Comparing antibody variants against a streptococcal DUF3781 protein

The target is a DUF3781 domain-containing protein from Streptococcus.

Target sequence: MKEILLASLDKFHTTDLGKVRLQKNLLLREENPVLWAKGFIQRSETKISHKEKNFYVSDNYIVLAINTSSYTIITGHKE

Starting antibody Fv, with heavy chain (HC) and light chain (LC) each numbered sequentially: VH: QVQLVQSGAEVKKPGASVKVSCKAFGYTFTDDVMHWVRQAPGQGLEWVGWIMLLIGPTNYAQKFQGRVTMTRDTSISTAYMELSRLRSDDTAVYYCARYHFEEWDAIIWGQGTMVTVSS VL: DIQMTQSPSSVSASVGDRVTIACRASESISNWLNWYQQRPGKAPQLLIYAASNLADGVPSRFSGSGSGTDFTLTINSLQPEDFATYYCQQLKRLSPTFGGGTKLEIK

The two are predicted to dock like this:
């Protein structure tokens, strides 16, 4: 499953609202939350689950939700 | 069942303010965004603004900047839109609409609140 | 803000007809476009999300297509309950603007 996401990294995108949501929820300092999210997905400690329409990429602290059909980074939040 | 119930119709004079409430039933506020959309009689839909319900950031359409304030009270699952310095062309039905952050097709609309501004 | 232009502003059609409604964005919005149906006296309802995905409970005679700046909503085999006004909305930018609407009247 993670291999499928990694093969699709160049397709990941989000809306302006999605960028704001990532920045606010995760307290990101980076100007490009999409680049941060791609890096998060590539970390060896992150785990992938699939529920209904979304992939969930997580570690012990953060959960990232990605739509499976559009590759849209929807949101992220701290645990 | 998730439902949004809005406050009742308002009649206001020019220059006054109105505050419309939108109470959610059947769920606790999450990482959702509440949109406010208005529709003047016989006219199309016009986006007014949104509020991120848990963390509070807002964004307003340019024409409403300085006249609109969106707030929420998470303890009672209620969002608010206040519009000030009313004028006759603010007469419209005002809708709240919840956009679910994980279920793109789970958009819930309130029933609408008629605001009439007349002298 | 992104300008959303719908055409036509109104259309009359018969039951069983195929109707196509267009929506054009002033800049690329990728696939971040929703379609709504609004019946007289009712709040709008979501038909199509992300340009081409049917919302739950929407009949299969509805379909959406397009990407970038040009989008279409198609109703195959028009039914009497389909008379309504249809709106597109872009969600690409922080100000998610609506198109002007297309009123569909059944002959």
């Amino acid at each position: 499953m993670k291999e499928i996401l990694l093969a699709s990294l160049d397709k990941f995108h989000t809306t302006d609202l999605g960028k704001v949501r990532l920045q606010k929820n995760l307290l990101l300092r980076e100007e490009n939350p999409v680049l941060w999210a791609k890096g998060f997905i590539q970390r060896s400690e992150t785990k992938i689950s699939h529920k209904e329409k979304n992939f969930y990429v997580s570690d012990n602290y953060i959960v990232l939700a990605i739509n499976t059909s559009s590759y849209t980074i929807i949101t992220g939040h701290k645990e | 069942q998730v439902q949004l119930v809005q406050s009742g119709a308002e009649v206001k004079k020019p220059g006054a303010s109105v505050k419309v409430s939108c109470k959610a039933f059947g769920y606790t506020f999450t990482d959702d965004v509440m949109h406010w959309v208005r529709q003047a009689p016989g006219q199309g839909l016009e986006w007014v603004g949104w509020i991120m319900l848990l963390i509070g950031p807002t964004n307003y359409a340019q024409k409403f900047q300085g006249r609109v304030t969106m707030t929420r009270d998470t303890s009672i699952s209620t969002a608010y839109m206040e519009l000030s310095r009313l004028r006759s062309d603010d007469t419209a039905v005002y809708y709240c609409a919840r956009y679910h952050f994980e279920e793109w097709d789970a958009i819930i609309w309130g029933q609408g609140t008629m605001v009439t501004v007349s002298s | 803000d992104i300008q959303m232009t719908q055409s036509p502003s109104s259309v009359s059609a018969s039951v069983g007809d195929r109707v196509t409604i267009a929506c054009r964005a002033s800049e690329s919005i990728s696939n971040w476009l929703n379609w709504y149906q609004q019946r007289p006296g009712k709040a709008p309802q979501l038909l199509i999300y992300a340009a081409s995905n049917l919302a739950d409970g929407v009949p299969s005679r509805f379909s959406g297509s397009g990407s970038g700046t040009d989008f279409t909503l198609t109703i195959n085999s028009l039914q009497p309950e389909d008379f309504a006004t249809y709106y597109c909305q872009q969600l690409k930018r922080l100000s998610p603007t609506f198109g002007g609407g297309t009123k569909l009247e059944i002959k």

All structures and binding outcomes here are computed predictions, with no experiments behind them.

Does LC Y49K enhance binding to the target?

Prediction: No, it reduces binding. This framework tyrosine only grazes target K53, and with lysine in its place the antibody cannot be positioned reliably. Putting a positive charge beside another lysine is a plausible cause.

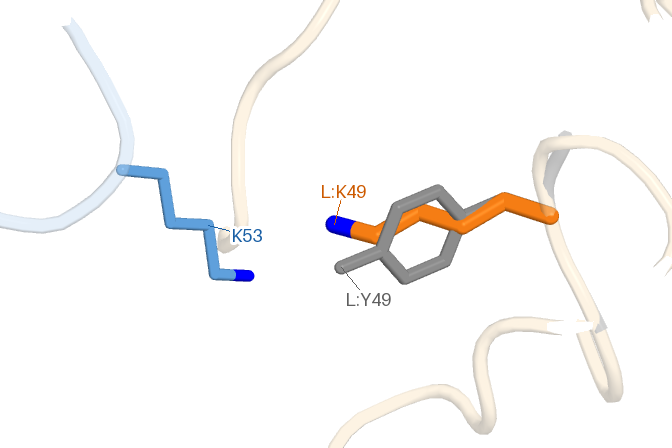
LC Y49K laid onto the baseline pose near target K53, with the old side chain gray, the new one orange and target residues blue. Dashes in these pictures mark polar contacts in a single prediction; only those that persist from model to model count as bonds in the text.

Is HC W104M predicted to be the better binder?

Prediction: Yes, far better. The CDR-H3 tryptophan rests on target T72 and I74, and methionine keeps both while adding target N67. A slimmer, flexible hydrophobic chain probably fits this surface more closely. Elsewhere, HC E102 gains target A65, while HC D31 and V33 lose contacts. This candidate becomes the baseline.

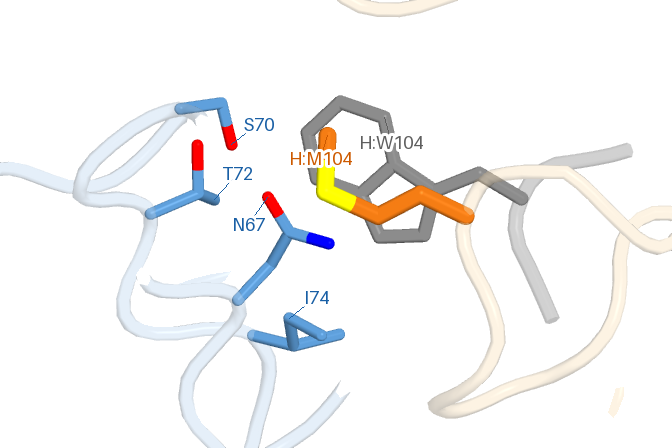
HC W104M with target N67, S70, T72 and I74.

Should HC M104N bind worse than the baseline?

Prediction: Yes, far worse. Asparagine gives up methionine's packing and merely skims target K53 and N67, while HC E102 loses its hold on target N54 and Y56. A short polar side chain seems unable to cover the patch around target I74. Methionine stays.

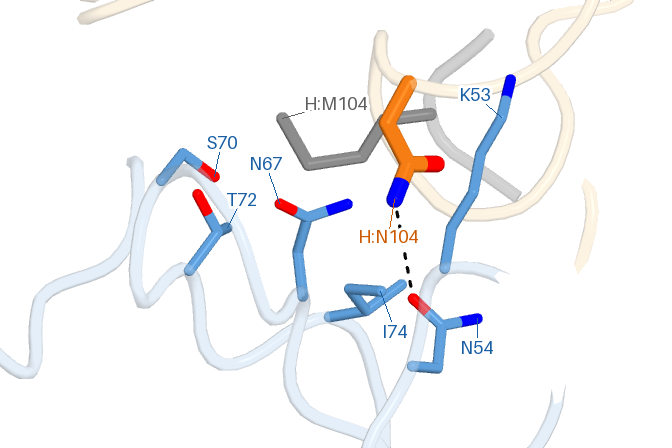
HC M104N with target K53, N67, T72 and I74.

Before HC D105L goes on the order sheet, does it hurt binding?

Prediction: Yes, binding suffers badly. The CDR-H3 aspartate lies against target K53 and forms a salt bridge with it. Leucine has a similar shape but no charge, which may explain why this candidate has no dependable pose.

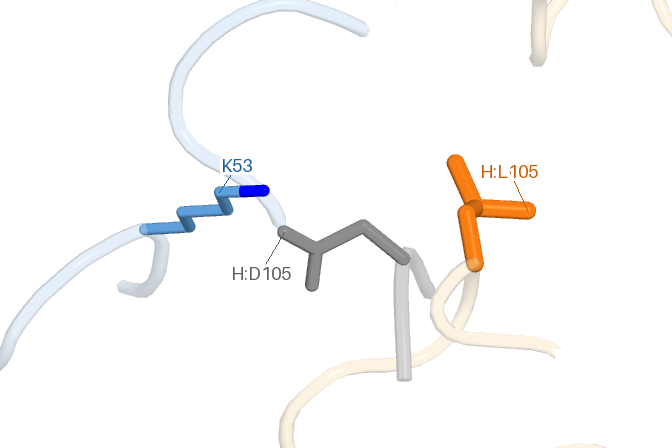
HC D105L with target K53.

Does HC D31Y make this antibody a better binder?

Prediction: No, a worse one. In CDR-H1, aspartate brushes target R21, whereas tyrosine reaches target N25 and H77. Hydrogen bonds disappear between HC F101 and target R21 and between LC N31 and target H13, so the extra packing may come at the expense of the surrounding fit.

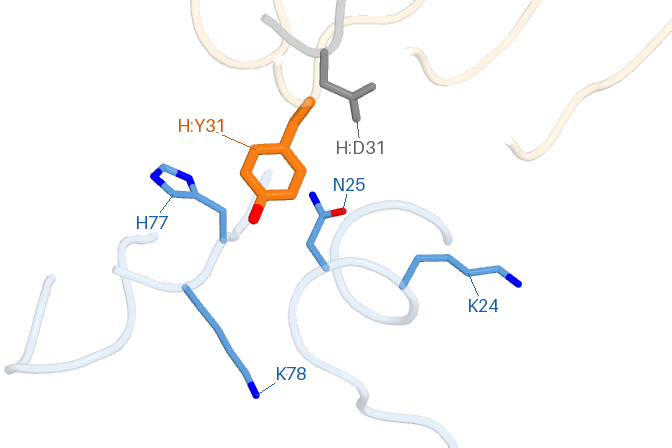
HC D31Y with target K24, N25, H77 and K78.

Does HC E102F enhance binding?

Prediction: No, it reduces binding sharply. The CDR-H3 glutamate makes a backbone hydrogen bond to target N54 and sits against target Y56 and A65. Phenylalanine keeps all of that and adds target T75 and H77, so its contacts do not explain the drop. The site may prefer a flexible chain with a polar tip.

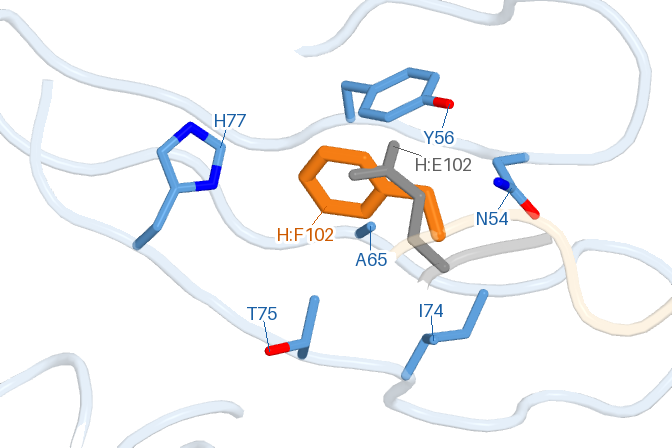
HC E102F with target N54, Y56, A65, T75 and H77.

Is HC F101M predicted to bind better?

Prediction: No, it is comparable. Both residues make a backbone hydrogen bond from CDR-H3 to target R21, an interaction that needs no aromatic ring. The baseline keeps phenylalanine.

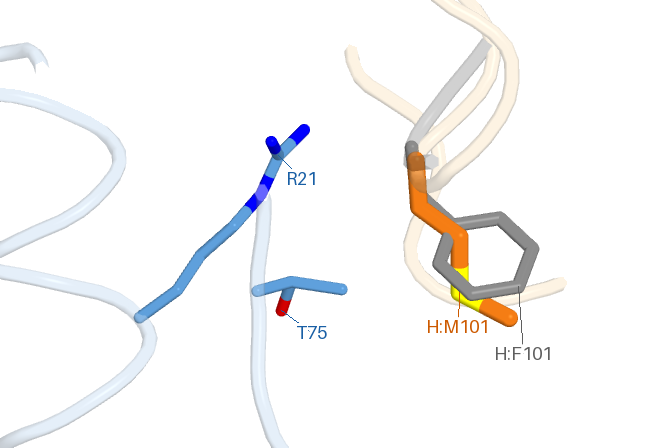
HC F101M with target R21 and T75.

Should we expect HC I55T to bind worse than the baseline?

Prediction: No, it should bind better. The CDR-H2 isoleucine hardly engages target K24, while threonine hydrogen-bonds to it. A small hydroxyl-bearing residue is probably a better neighbor for lysine than a hydrocarbon. HC M52 also settles against target R21, although HC F101 loses its bond there. The substitution joins HC W104M in the baseline.

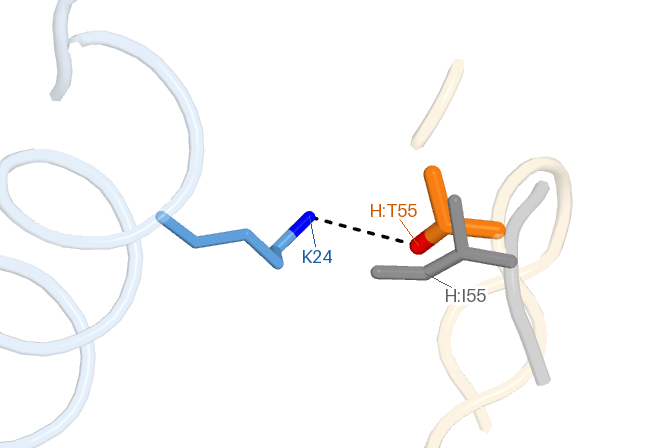
HC I55T with target K24.

Before we order HC F101L, does it hurt binding?

Prediction: No, it is essentially neutral. Phenylalanine now only skirts target R21, I74 and T75. Leucine sits more closely against target R21 and T75, but HC E102 loses its packing with target Y56, perhaps offsetting the gain. Phenylalanine remains.

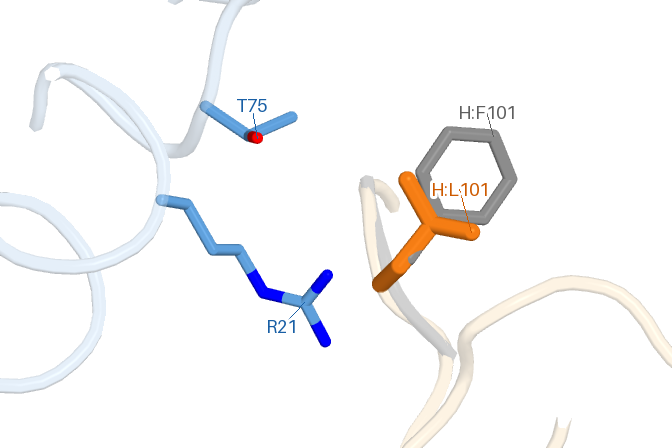
HC F101L with target R21 and T75.

Does HC E103K make for a better binder?

Prediction: No, it is no different. The CDR-H3 glutamate has only a glancing contact with target N54, and lysine forms a salt bridge with target E52. Pairing charges costs them some hydration and mobility, which could cancel the benefit. The substitution is not kept.

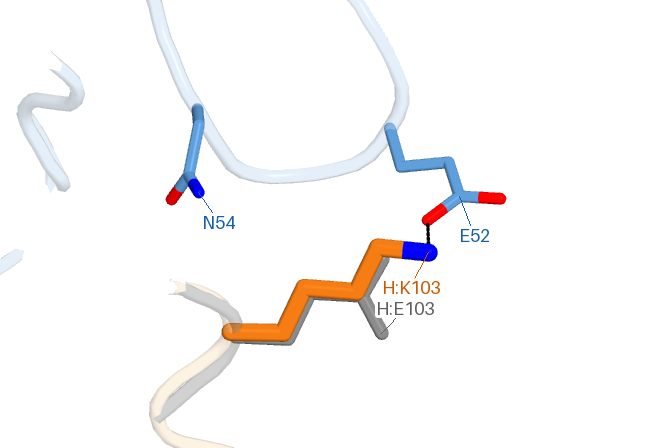
HC E103K with target E52 and N54.

Does LC L91T enhance binding?

Prediction: No, binding is about the same. Leucine and threonine alike scarcely reach target T15, suggesting that this CDR-L3 side chain contributes little directly. Leucine stays.

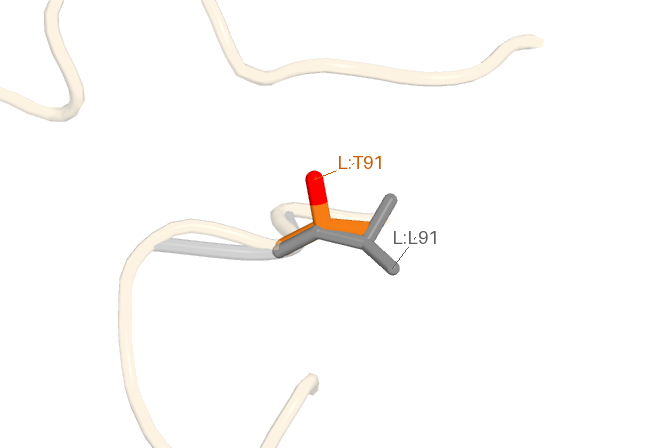
LC L91T, with no target residue close enough to be drawn.

Is LC Y49W predicted to be the better binder?

Prediction: Yes, better. Tyrosine sits at the fringe of target K53, N67 and S69, whereas tryptophan lies against target K53 and N67. Its broader ring likely spans the gap and offers the target lysine an aromatic surface. LC S30 also gains a hydrogen bond to target H13. This candidate is the new baseline.

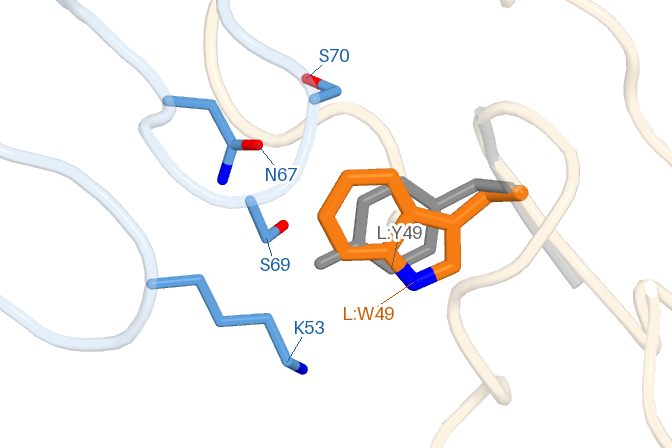
LC Y49W with target K53, N67, S69 and S70.

Should HC E102V bind worse than the baseline?

Prediction: Yes, far worse. Glutamate now both hydrogen-bonds to target Y56 and rests against it. Valine retains the backbone bond to target N54 and contact with target A65 but loses the tyrosine. Since phenylalanine also fares poorly, this position seems to need both reach and polarity.

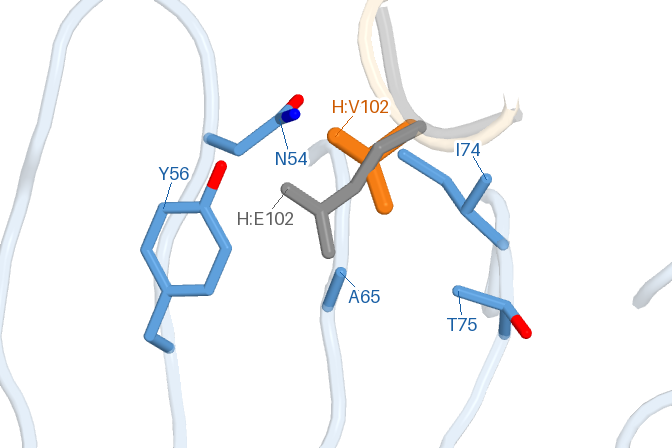
HC E102V with target N54, Y56 and A65.

If LC N53L goes on the order sheet, does binding suffer?

Prediction: No, it is essentially neutral. In CDR-L2, a hydrogen bond to target S69 gives way to packing against the same residue, apparently an even trade. The baseline keeps asparagine.

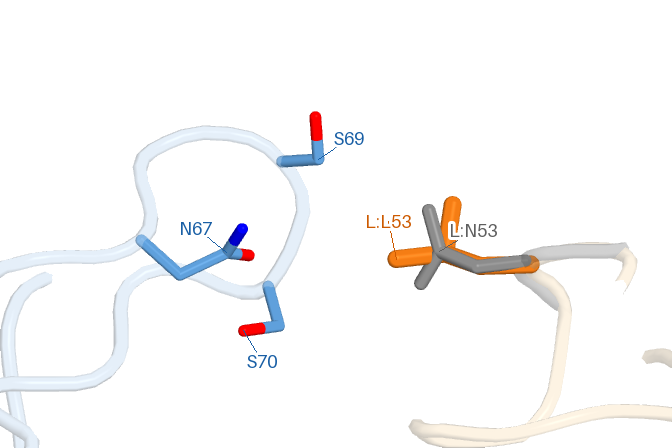
LC N53L with target N67, S69 and S70.

Does HC F101P make this a better binder?

Prediction: No, a much worse one. Proline sits closer to target R21 and I74 than phenylalanine does, and HC D31 gains contacts. However, LC S30, W32 and N53 lose their hydrogen bonds to target H13, T72 and S69, respectively. With methionine and leucine tolerated here, proline's constrained backbone is the likely problem, perhaps shifting how the whole antibody sits.

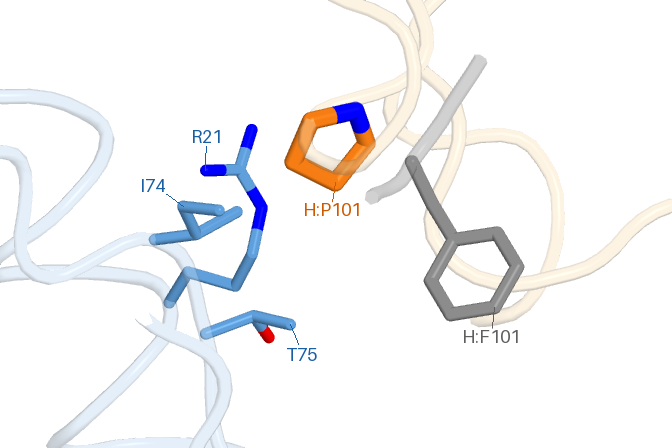
HC F101P with target R21, I74 and T75.

Does LC R93K enhance binding?

Prediction: No, binding is essentially unaltered. Either residue forms a salt bridge from CDR-L3 to target D16, so the two positive side chains appear interchangeable. Arginine stays.

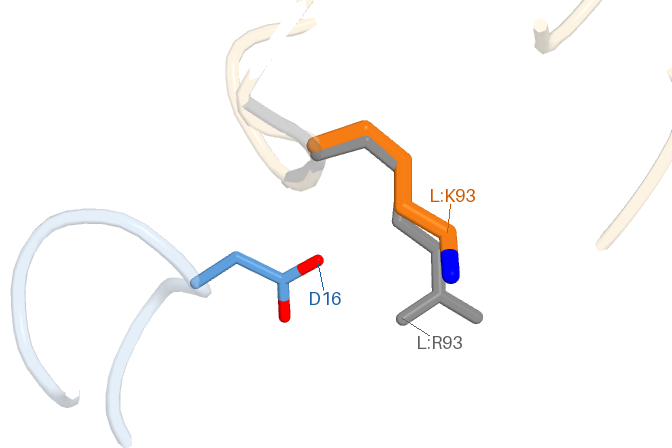
LC R93K with target D16.

Is HC D105Y predicted to bind better?

Prediction: No, far worse. Tyrosine cannot supply aspartate's salt bridge to target K53, and no convincing bound arrangement emerges. Together with the leucine result, this points to a need for the negative charge.

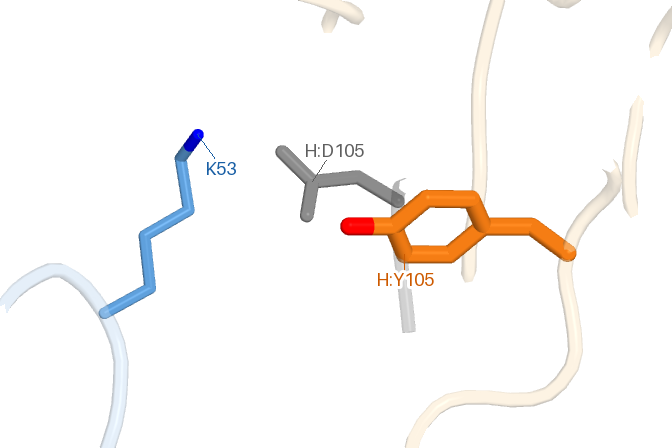
HC D105Y laid onto the baseline pose near target K53.

Should we expect LC A50L to bind worse than the baseline?

Prediction: Yes, much worse. The CDR-L2 alanine lightly touches target S70, and leucine adds only a faint contact with target N67. Meanwhile, LC W49 loses its packing against target N67, and LC N31 and N53 lose hydrogen bonds to the target's S70 backbone and S69. The extra bulk probably pushes these neighbors away from the surface, and alanine is retained.

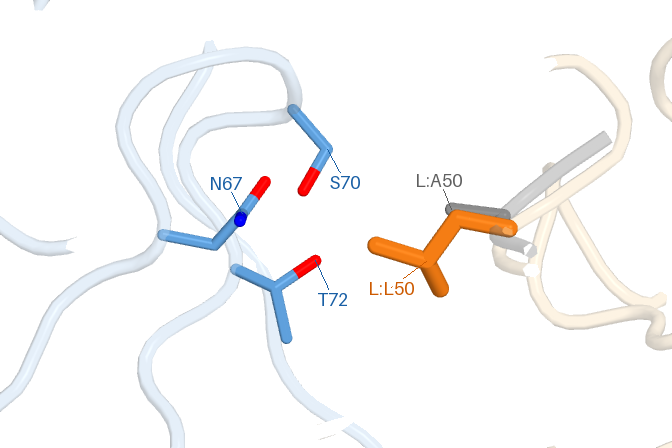
LC A50L with target N67, S70 and T72.

The best design of the series is HC I55T + HC W104M + LC Y49W. It is predicted to bind far better than the start, with a confidently modelled interface.

Final sequence: VH: QVQLVQSGAEVKKPGASVKVSCKAFGYTFTDDVMHWVRQAPGQGLEWVGWIMLLTGPTNYAQKFQGRVTMTRDTSISTAYMELSRLRSDDTAVYYCARYHFEEMDAIIWGQGTMVTVSS VL: DIQMTQSPSSVSASVGDRVTIACRASESISNWLNWYQQRPGKAPQLLIWAASNLADGVPSRFSGSGSGTDFTLTINSLQPEDFATYYCQQLKRLSPTFGGGTKLEIK

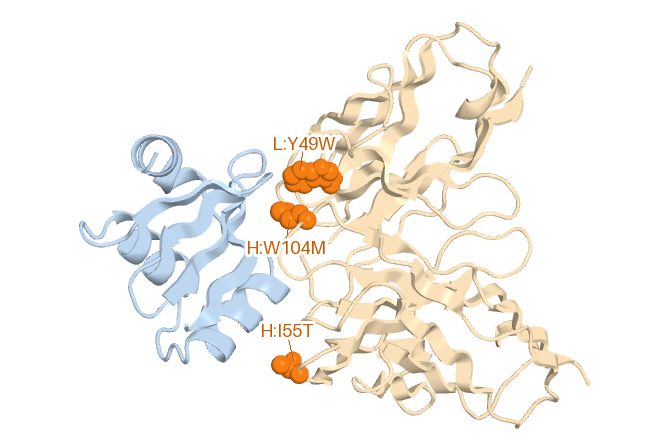
The whole final complex, with the target pale blue, the antibody pale orange and the side chains that differ from the start as orange spheres.

Against this target, the predictions favor a CDR-H3 with glutamate at HC 102 for target Y56 and A65, flexible hydrophobic methionine at HC 104 for target N67, T72 and I74, and aspartate at HC 105 for target K53. They also favor a broad aromatic ring at LC 49 beside a small residue at LC 50. Threonine is preferred to isoleucine at HC 55, although its bond to target K24 is not evident in the final model.

Other modelled contacts come from positions that are never varied. LC W32 covers target H13, T14, T15 and T72, LC K92 pairs with target D16, HC W50 and LC L94 meet target L17, and HC M52 lies against target R21. The predictions leave room for methionine or leucine at HC 101, lysine at HC 103, leucine at LC 53, threonine at LC 91, and either lysine or arginine at LC 93 opposite target D16.

They argue against hydrophobic replacements for the acids at HC 102 and 105, a short polar residue or bulky tryptophan at HC 104, proline at HC 101, lysine at LC 49, and added bulk at LC 50 or HC 31. Extra packing at one position is a poor guide to predicted binding unless the surrounding hydrogen bonds and charge pairs are weighed with it.